Our starting design is a 118-residue nanobody modelled against a bacterial glutamine amidotransferase domain-containing protein, where it lies across several loops and a stretch of helix.

Target: MNKHVLIFRHLECEGPGYLADYLDQAGIAHRLIRIDCGESAPEQLEPDVAGLVFMGGPMSVNDPLPWLNAELNLVRAAAKTGLPVLGHCLGGQIISKALGATIAPMGFREIGWHPVERCDNAAPSEWLGELPASFDAFHWHGEHFTLPTGAQHLLRSAACEHQAYALGNMLALQCHVEMTPALVHEWCRLYARELDAPTGSVQDAEAMTAGLDTKTAQLNRIADTLYGHWISRL

Starting design: QWQLVESGGGLVQAGGSLRLSCTASGFDSIIKSVGWYRQTAGNEREWVAFIFPRGYLIYADSVKGRFTISRDNAKNTVYLQMNSLKPEDTAVYYCAALLLILGESLHWGQGTPVTVSS

A model of the two together, with the target as the first chain:
């Protein structure tokens, strides 16, 4: 049976980015579901689906979004069968809500390149492999998730305690490891209003785009580790 | 400073029609998607119809074929044409917009009540 990964996009500018490149290089078939164009999530998991990926977006999972319940139900179905699930930002929050966790506003925003720290010292996670204790990730969020019951806490940042967790074959990220130089430039343009008043947790566009080729190359090496462990479960 | 104002609600007999309007004011061009929602007493708001940025439309199953959402960009207004109304359509109807403001909830109007008498 020819299997493929389903990738759910919720806004045109928040596509799979580096993940699509990674999957292509790994020879893994994938299909994009463009929720932002009114395409529908499947009502149930079909036998030819090998995994689910949920991308980011400016939405809140606490709103009655037209497409949200279908995605939550897919995550719950995947959890029952052990189907791999990966989430970025909003996608991590979708996984968390489906698993009974709480998603709430932080009261401030975390935007730009900020370090995340490993928090798996007591029981080093296979998911993080040989990644360093601290590394920069890309951030753009104002809500956070709690950990579902049984999840292993993987990463934190100064602004946000829960940056990543794993539960079974599911990996939930609050941060963005899928960024390319083109995506960072595009988000700085489209989300420019969020950058008018930089703070300690909010970078401006000049800071975010400075040395961008090096920053995204380093980020993609981080993504290689995380995505490599995720696809090994497909 | 940002406002969504609904109008056009009221009392109507079953089988009748109403047209709701939602006018946006105080916005630049940051609205990406707009939808109509409704809420009955003691229940959560549920979506009814939704316009995506490229003009694609979706409807809840309970209203397909009876309700039509449309947009007039010149007036910055979104409409909900409600035909063949049923008593179970009785609710407060809300316009809601998705803005390009990350980490914010949907931006809601004040609501307009609709009562469908049997």
């Amino acid at each position: 049976m020819n299997k493929h990964v389903l990738i759910f996009r919720h806004l045109e500018c928040e596509g799979p980015g580096y993940l699509a490149d990674y999957l292509d290089q790994a020879g893994i078939a994938h299909r994009l579901i463009r929720i932002d164009c009114g395409e529908s999530a499947p009502e149930q998991l079909e036998p030819d689906v090998a995994g689910l990926v949920f991308m980011g977006g400016p939405m809140s999972v606490n709103d009655p979004l037209p497409w949200l319940n279908a995605e939550l139900n897919l995550v719950r179905a995947a959890a029952k069968t052990g189907l791999p699930v990966l989430g970025h930002c909003l996608g991590g929050q979708i996984i968390s809500k489906a698993l009974g966790a709480t998603i709430a506003p932080m009261g401030f925003r975390e935007i730009g390149w900020h370090p995340v720290e490993r928090c798996d010292n007591a029981a080093p996670s296979e998911w993080l492999g040989e990644l360093p204790a601290s590394f920069d990730a890309f951030h753009w969020h104002g809500e956070h998730f709690t950990l579902p019951t049984g999840a292993q806490h993987l990463l934190r940042s100064a602004a946000c305690e829960h940056q990543a967790y794993a539960l079974g074959n599911m990996l939930a990220l609050q941060c963005h490891v899928e960024m390319t130089p083109a995506l960072v430039h595009e988000w700085c343009r489209l989300y420019a209003r969020e950058l008018d008043a930089p703070t300690g947790s909010v970078q401006d566009a000049e800071a975010m785009t400075a040395g961008l080729d090096t920053k995204t190359a380093q980020l993609n090496r981080i993504a290689d580790t995380l995505y490599g462990h995720w696809i090994s479960r497909l | 400073q940002w406002q969504l104002v609904e109008s056009g609600g009221g009392l109507v007999q079953a089988g009748g029609s109403l047209r709701l309007s939602c006018t946006a004011s105080g916005f630049d061009s940051i609205i990406k998607s707009v939808g109509w929602y409704r809420q009955t007493a003691g229940n959560e708001r549920e979506w009814v119809a939704f316009i995506f940025p490229r003009g694609y439309l979706i409807y809840a199953d309970s209203v397909k074929g009876r309700f039509t959402i449309s947009r007039d960009n010149a007036k910055n207004t979104v409409y909900l044409q409600m035909n063949s109304l049923k008593p179970e359509d009785t609710a407060v109807y809300y316009c809601a917009a998705l803005l390009l403001i990350l980490g914010e909830s949907l931006h809601w109007g004040q609501g307009t009540p609709v009562t469908v008498s049997s």

Numbering runs sequentially along each chain, without an antibody scheme. The binder's CDR3 reaches target Pro58, Met59, Asp63 and Trp140, plus the helix carrying Leu190, Tyr191 and Glu194. CDR2 meets target Glu12, Asp36 to Gly38, and Pro66, while framework aromatics cover target Pro64 and Pro66. All structures and binding effects here are computed, not measured. Each variant is compared with the baseline, the best design so far.

Is L102V a substitution we would regret ordering?

Result: No, predicted binding improves greatly, and this variant becomes the baseline. In CDR3, Leu102 rests against target Pro58 and Trp140, its backbone hydrogen-bonded to Glu194. Valine keeps all this, adds packing against target Tyr191 and Glu194, and gains a backbone hydrogen bond to Arg109. The shorter, beta-branched side chain probably lets the loop settle closer.

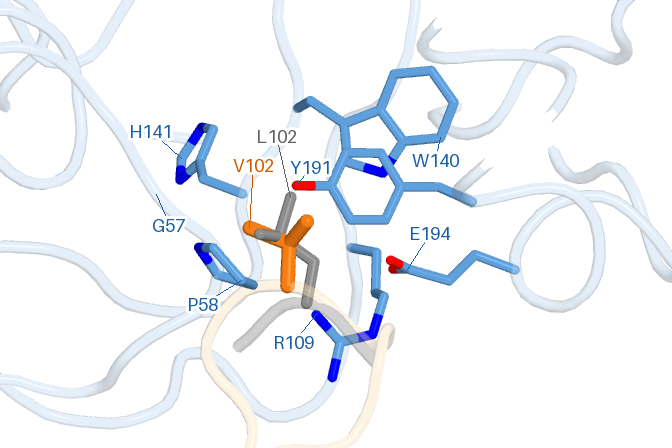
L102V, with the old side chain gray, the new one orange, and target residues including Pro58, Arg109, Trp140 and Tyr191 blue. In every panel, a dashed line is a polar contact in that particular model; a bond that most other predictions lack is treated as absent in the text.

Can you tell me whether L106W loses or gains affinity?

Result: It loses a great deal of predicted affinity. Leu106 in CDR3 lies against target Asp63 and hydrogen-bonds to it through the binder backbone. With tryptophan, the binder cannot be placed reliably. The indole may be too bulky here.

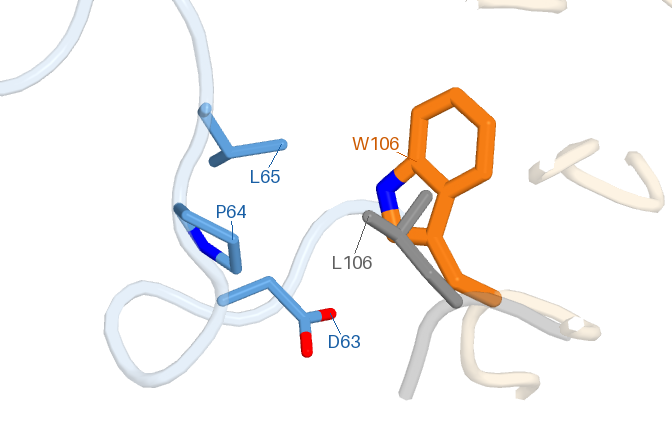
L106W laid onto the baseline pose, beside target Asp63, Pro64 and Leu65.

Does I58M raise, lower or preserve binding?

Result: It lowers predicted binding. Both isoleucine and methionine at this CDR2 position touch target Pro66, so the contacts do not explain the loss. A more flexible chain may cost more to hold still.

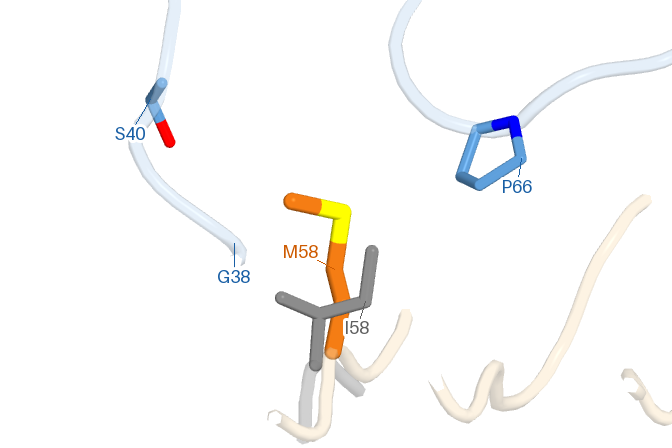
I58M near target Gly38, Ser40 and Pro66.

Does I101Y reduce the binder's affinity?

Result: Yes, computed affinity falls sharply. Ile101 in CDR3 leans on Glu194 of the target helix, whereas the tyrosine variant has no dependable binding arrangement. A long, rigid ring may fit poorly beside the helix.

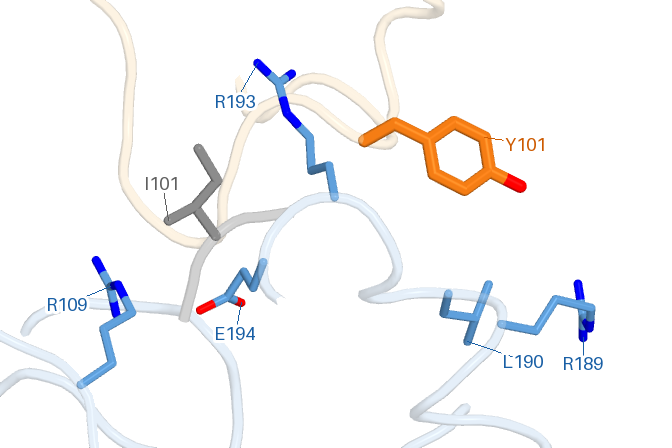
I101Y laid onto the baseline pose, near target Arg109, Leu190, Arg193 and Glu194.

How does F50K affect the thermodynamic favourability of binding?

Result: It is predicted to go down steeply. Phe50 in CDR2 sits against target Pro66, and aromatic faces generally pair well with proline rings. The lysine variant yields no trustworthy complex, plausibly because a flexible, charged chain replaces that nonpolar face.

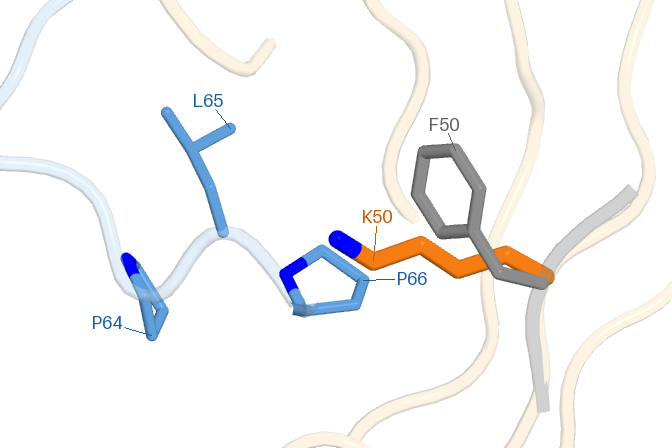
F50K laid onto the baseline pose, beside target Pro64, Leu65 and Pro66.

Would we regret ordering L98P?

Result: Probably; modelled binding gets much worse. Leu98 in CDR3 contacts target Met59, while proline finds no stable partner. Binder Val102 also loses its hydrogen bond to target Arg109 and its packing against Tyr191 and Glu194. It now brushes Arg109 and His141, and binder Leu106 reaches target Pro64, without making up the loss. Proline's constrained backbone likely reshapes the loop.

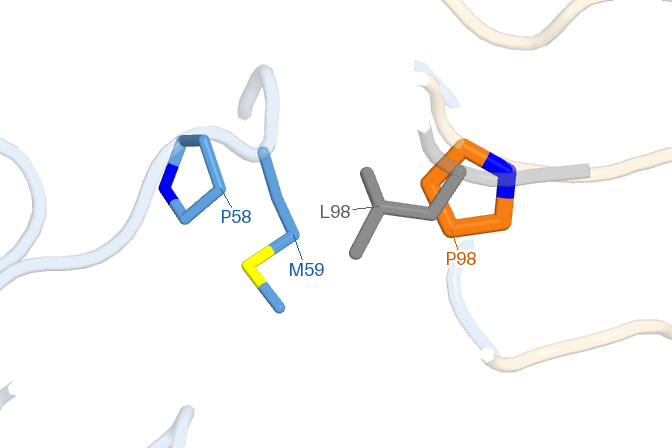
L98P beside target Pro58 and Met59.

Does the L106G variant lose or gain affinity relative to the baseline?

Result: It is predicted to lose heavily. Glycine removes the side chain that lies against target Asp63, and the binder's placement becomes uncertain. Since tryptophan also fares badly, this position seems to need a side chain of about leucine's size.

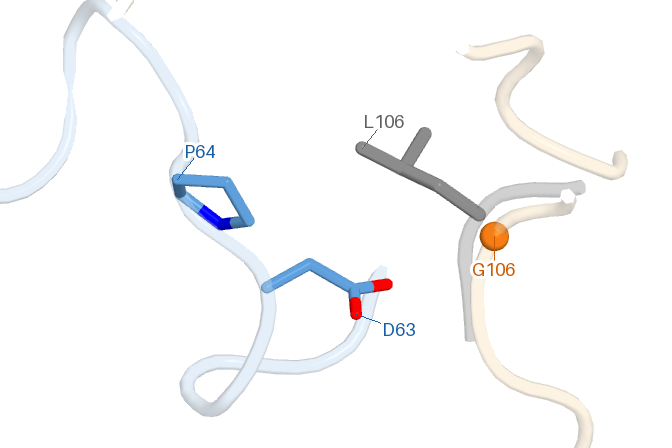
L106G beside target Asp63 and Pro64.

Would you say I58W raises, lowers or preserves binding?

Result: It lowers computed binding. Tryptophan still meets target Pro66, as isoleucine and methionine do. Simply reaching the proline appears insufficient, and isoleucine's compact, branched shape may suit it better than either replacement.

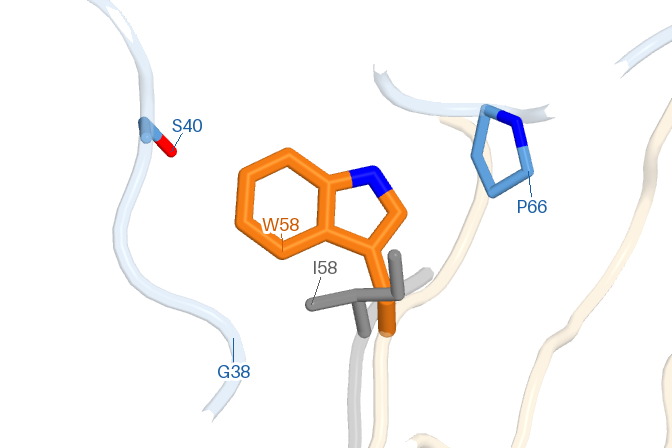
I58W near target Gly38, Ser40 and Pro66.

Does F52L reduce affinity for the target?

Result: No, predicted affinity increases, and F52L joins L102V in the baseline. Phe52 in CDR2 touches target Asp36 and Gly38. Leucine keeps only Asp36, while binder Lys32 comes into contact with target Leu11. Removing the ring may help the neighbouring CDR1 approach the target.

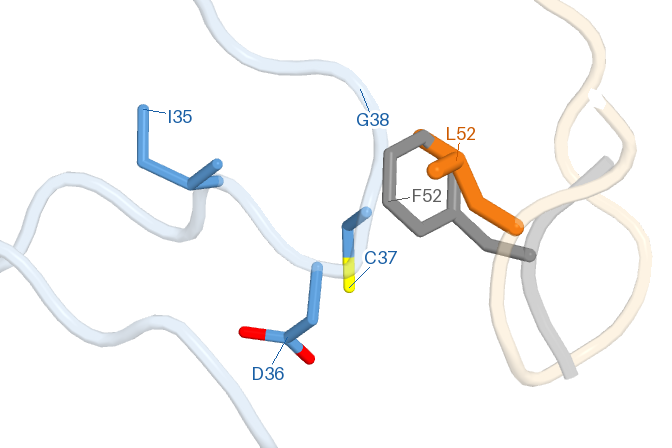
F52L beside target Ile35, Asp36, Cys37 and Gly38.

What happens to the favourability of binding with S105G?

Result: It is essentially unaffected in the prediction, so the baseline keeps serine. Ser105 in CDR3 only grazes target Asp63, and glycine makes similarly faint contact with Pro58, Ser60 and Asp63. The serine hydroxyl apparently contributes little.

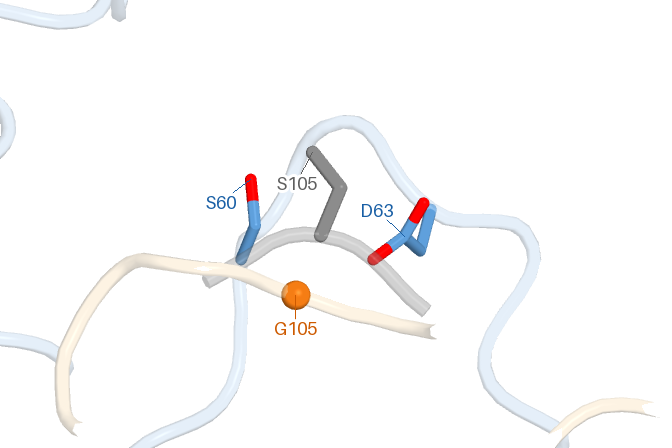
S105G near target Ser60 and Asp63.

Is I101F an order we would regret?

Result: Probably; predicted binding is far weaker. Phenylalanine retains isoleucine's contact with target Glu194 and also presses against Arg109. That arginine, however, loses its hydrogen bond to the backbone of binder Val102 and its salt bridge with binder Glu104. The ring seems to disturb its neighbours' interactions, which could apply to tyrosine too.

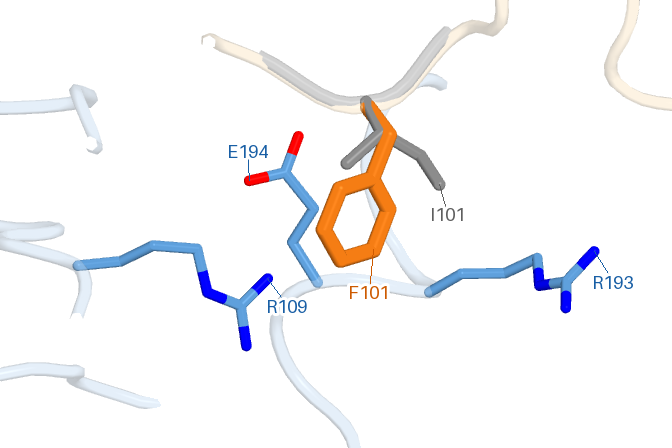
I101F near target Arg109, Arg193 and Glu194.

Can you tell whether the K32I variant loses or gains affinity?

Result: It gains predicted affinity, and K32I is carried into the baseline. Both lysine and isoleucine at this CDR1 position contact target Leu11, but a branched hydrocarbon is probably the better partner for leucine, with no charge to keep hydrated. The gain comes even though binder Ile30 leaves target Arg193 and binder Glu104 loses its salt bridge to target Arg109, suggesting that this bridge is dispensable.

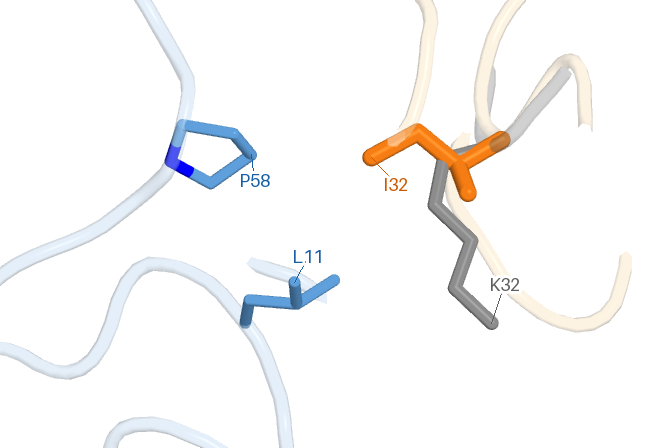
K32I near target Leu11 and Pro58.

Is binding raised, lowered or preserved by I101E?

Result: Modelled binding is lowered severely. Isoleucine rests on target Glu194, so glutamate would likely bring like charges together, although no reliable complex emerges to confirm this. Taken with the aromatic variants, the outcome suggests a need for a modestly sized aliphatic side chain.

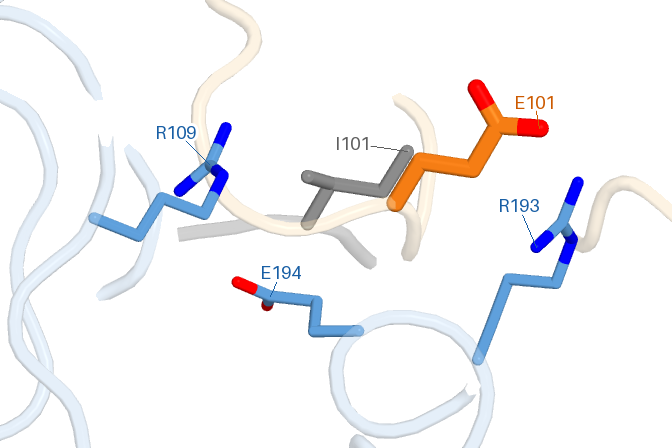
I101E laid onto the baseline pose, near target Arg109, Arg193 and Glu194.

Does G103Y reduce the binder's affinity?

Result: Yes, expected affinity drops a long way. Gly103 in CDR3 forms a backbone-to-backbone hydrogen bond with target Pro58. Tyrosine keeps it and adds contact with target Gly142 and Glu143, so the contacts alone do not account for the drop. The loop may need glycine's small size or backbone freedom.

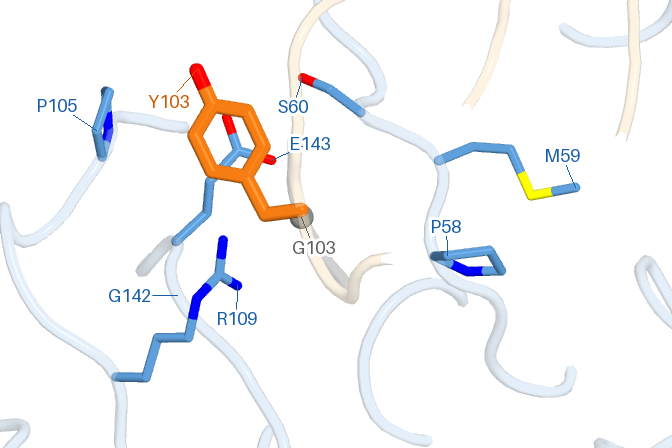
G103Y among target residues including Pro58, Arg109, Gly142 and Glu143.

How is the favourability of binding affected by P53S?

Result: It is predicted to stay about the same, and the baseline keeps proline. Pro53 in CDR2 sits against target Leu11 and Asp36, which serine only skims. That packing seems to matter little.

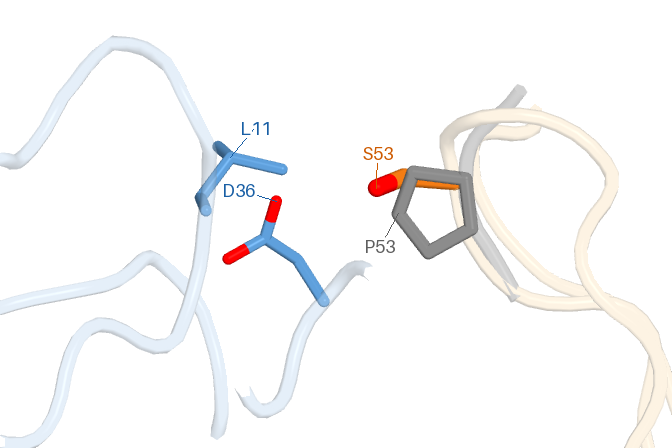
P53S beside target Leu11 and Asp36.

The best design of the series combines L102V, F52L and K32I. It is predicted to bind far better than the start, and its interface is modelled with confidence.

Final design: QWQLVESGGGLVQAGGSLRLSCTASGFDSIIISVGWYRQTAGNEREWVAFILPRGYLIYADSVKGRFTISRDNAKNTVYLQMNSLKPEDTAVYYCAALLLIVGESLHWGQGTPVTVSS

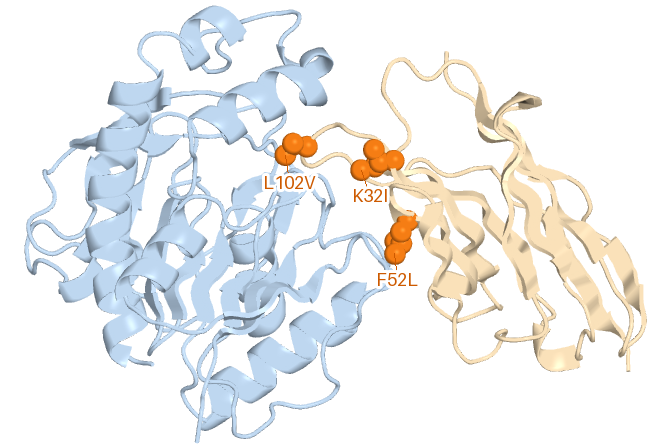
The whole final complex, with the target pale blue, the binder pale orange, and binder Ile32, Leu52 and Val102 as orange spheres.

What, then, does this target want? The predictions favour branched aliphatic side chains of modest size. In CDR3, that means Val102 among target Pro58, Trp140 and Tyr191, Ile101 against Glu194, Leu98 against Met59, and Leu106 against Asp63. They also favour keeping Gly103 and a loop shape that allows backbone hydrogen bonds to target Pro58, Asp63, Arg109 and Glu194.

In the other binder loops, the preferred residues are Ile32 against target Leu11, Leu52 against Asp36, and Ile58 with the aromatic Phe50 against Pro66. Binder Arg54 pairs with target Glu12, binder Leu100 meets the helix, and framework Tyr37, Trp47 and Trp108 cover target Pro64 and Pro66, though no variant tests these. Binder positions 53 and 105 tolerate the small replacements tried.

The predictions argue against aromatic bulk at binder positions 58, 101, 103 and 106, methionine at 58, lysine at 50, glutamate at 101, proline at 98 and glycine at 106. On this surface, they favour a side chain that fits over one that merely touches more.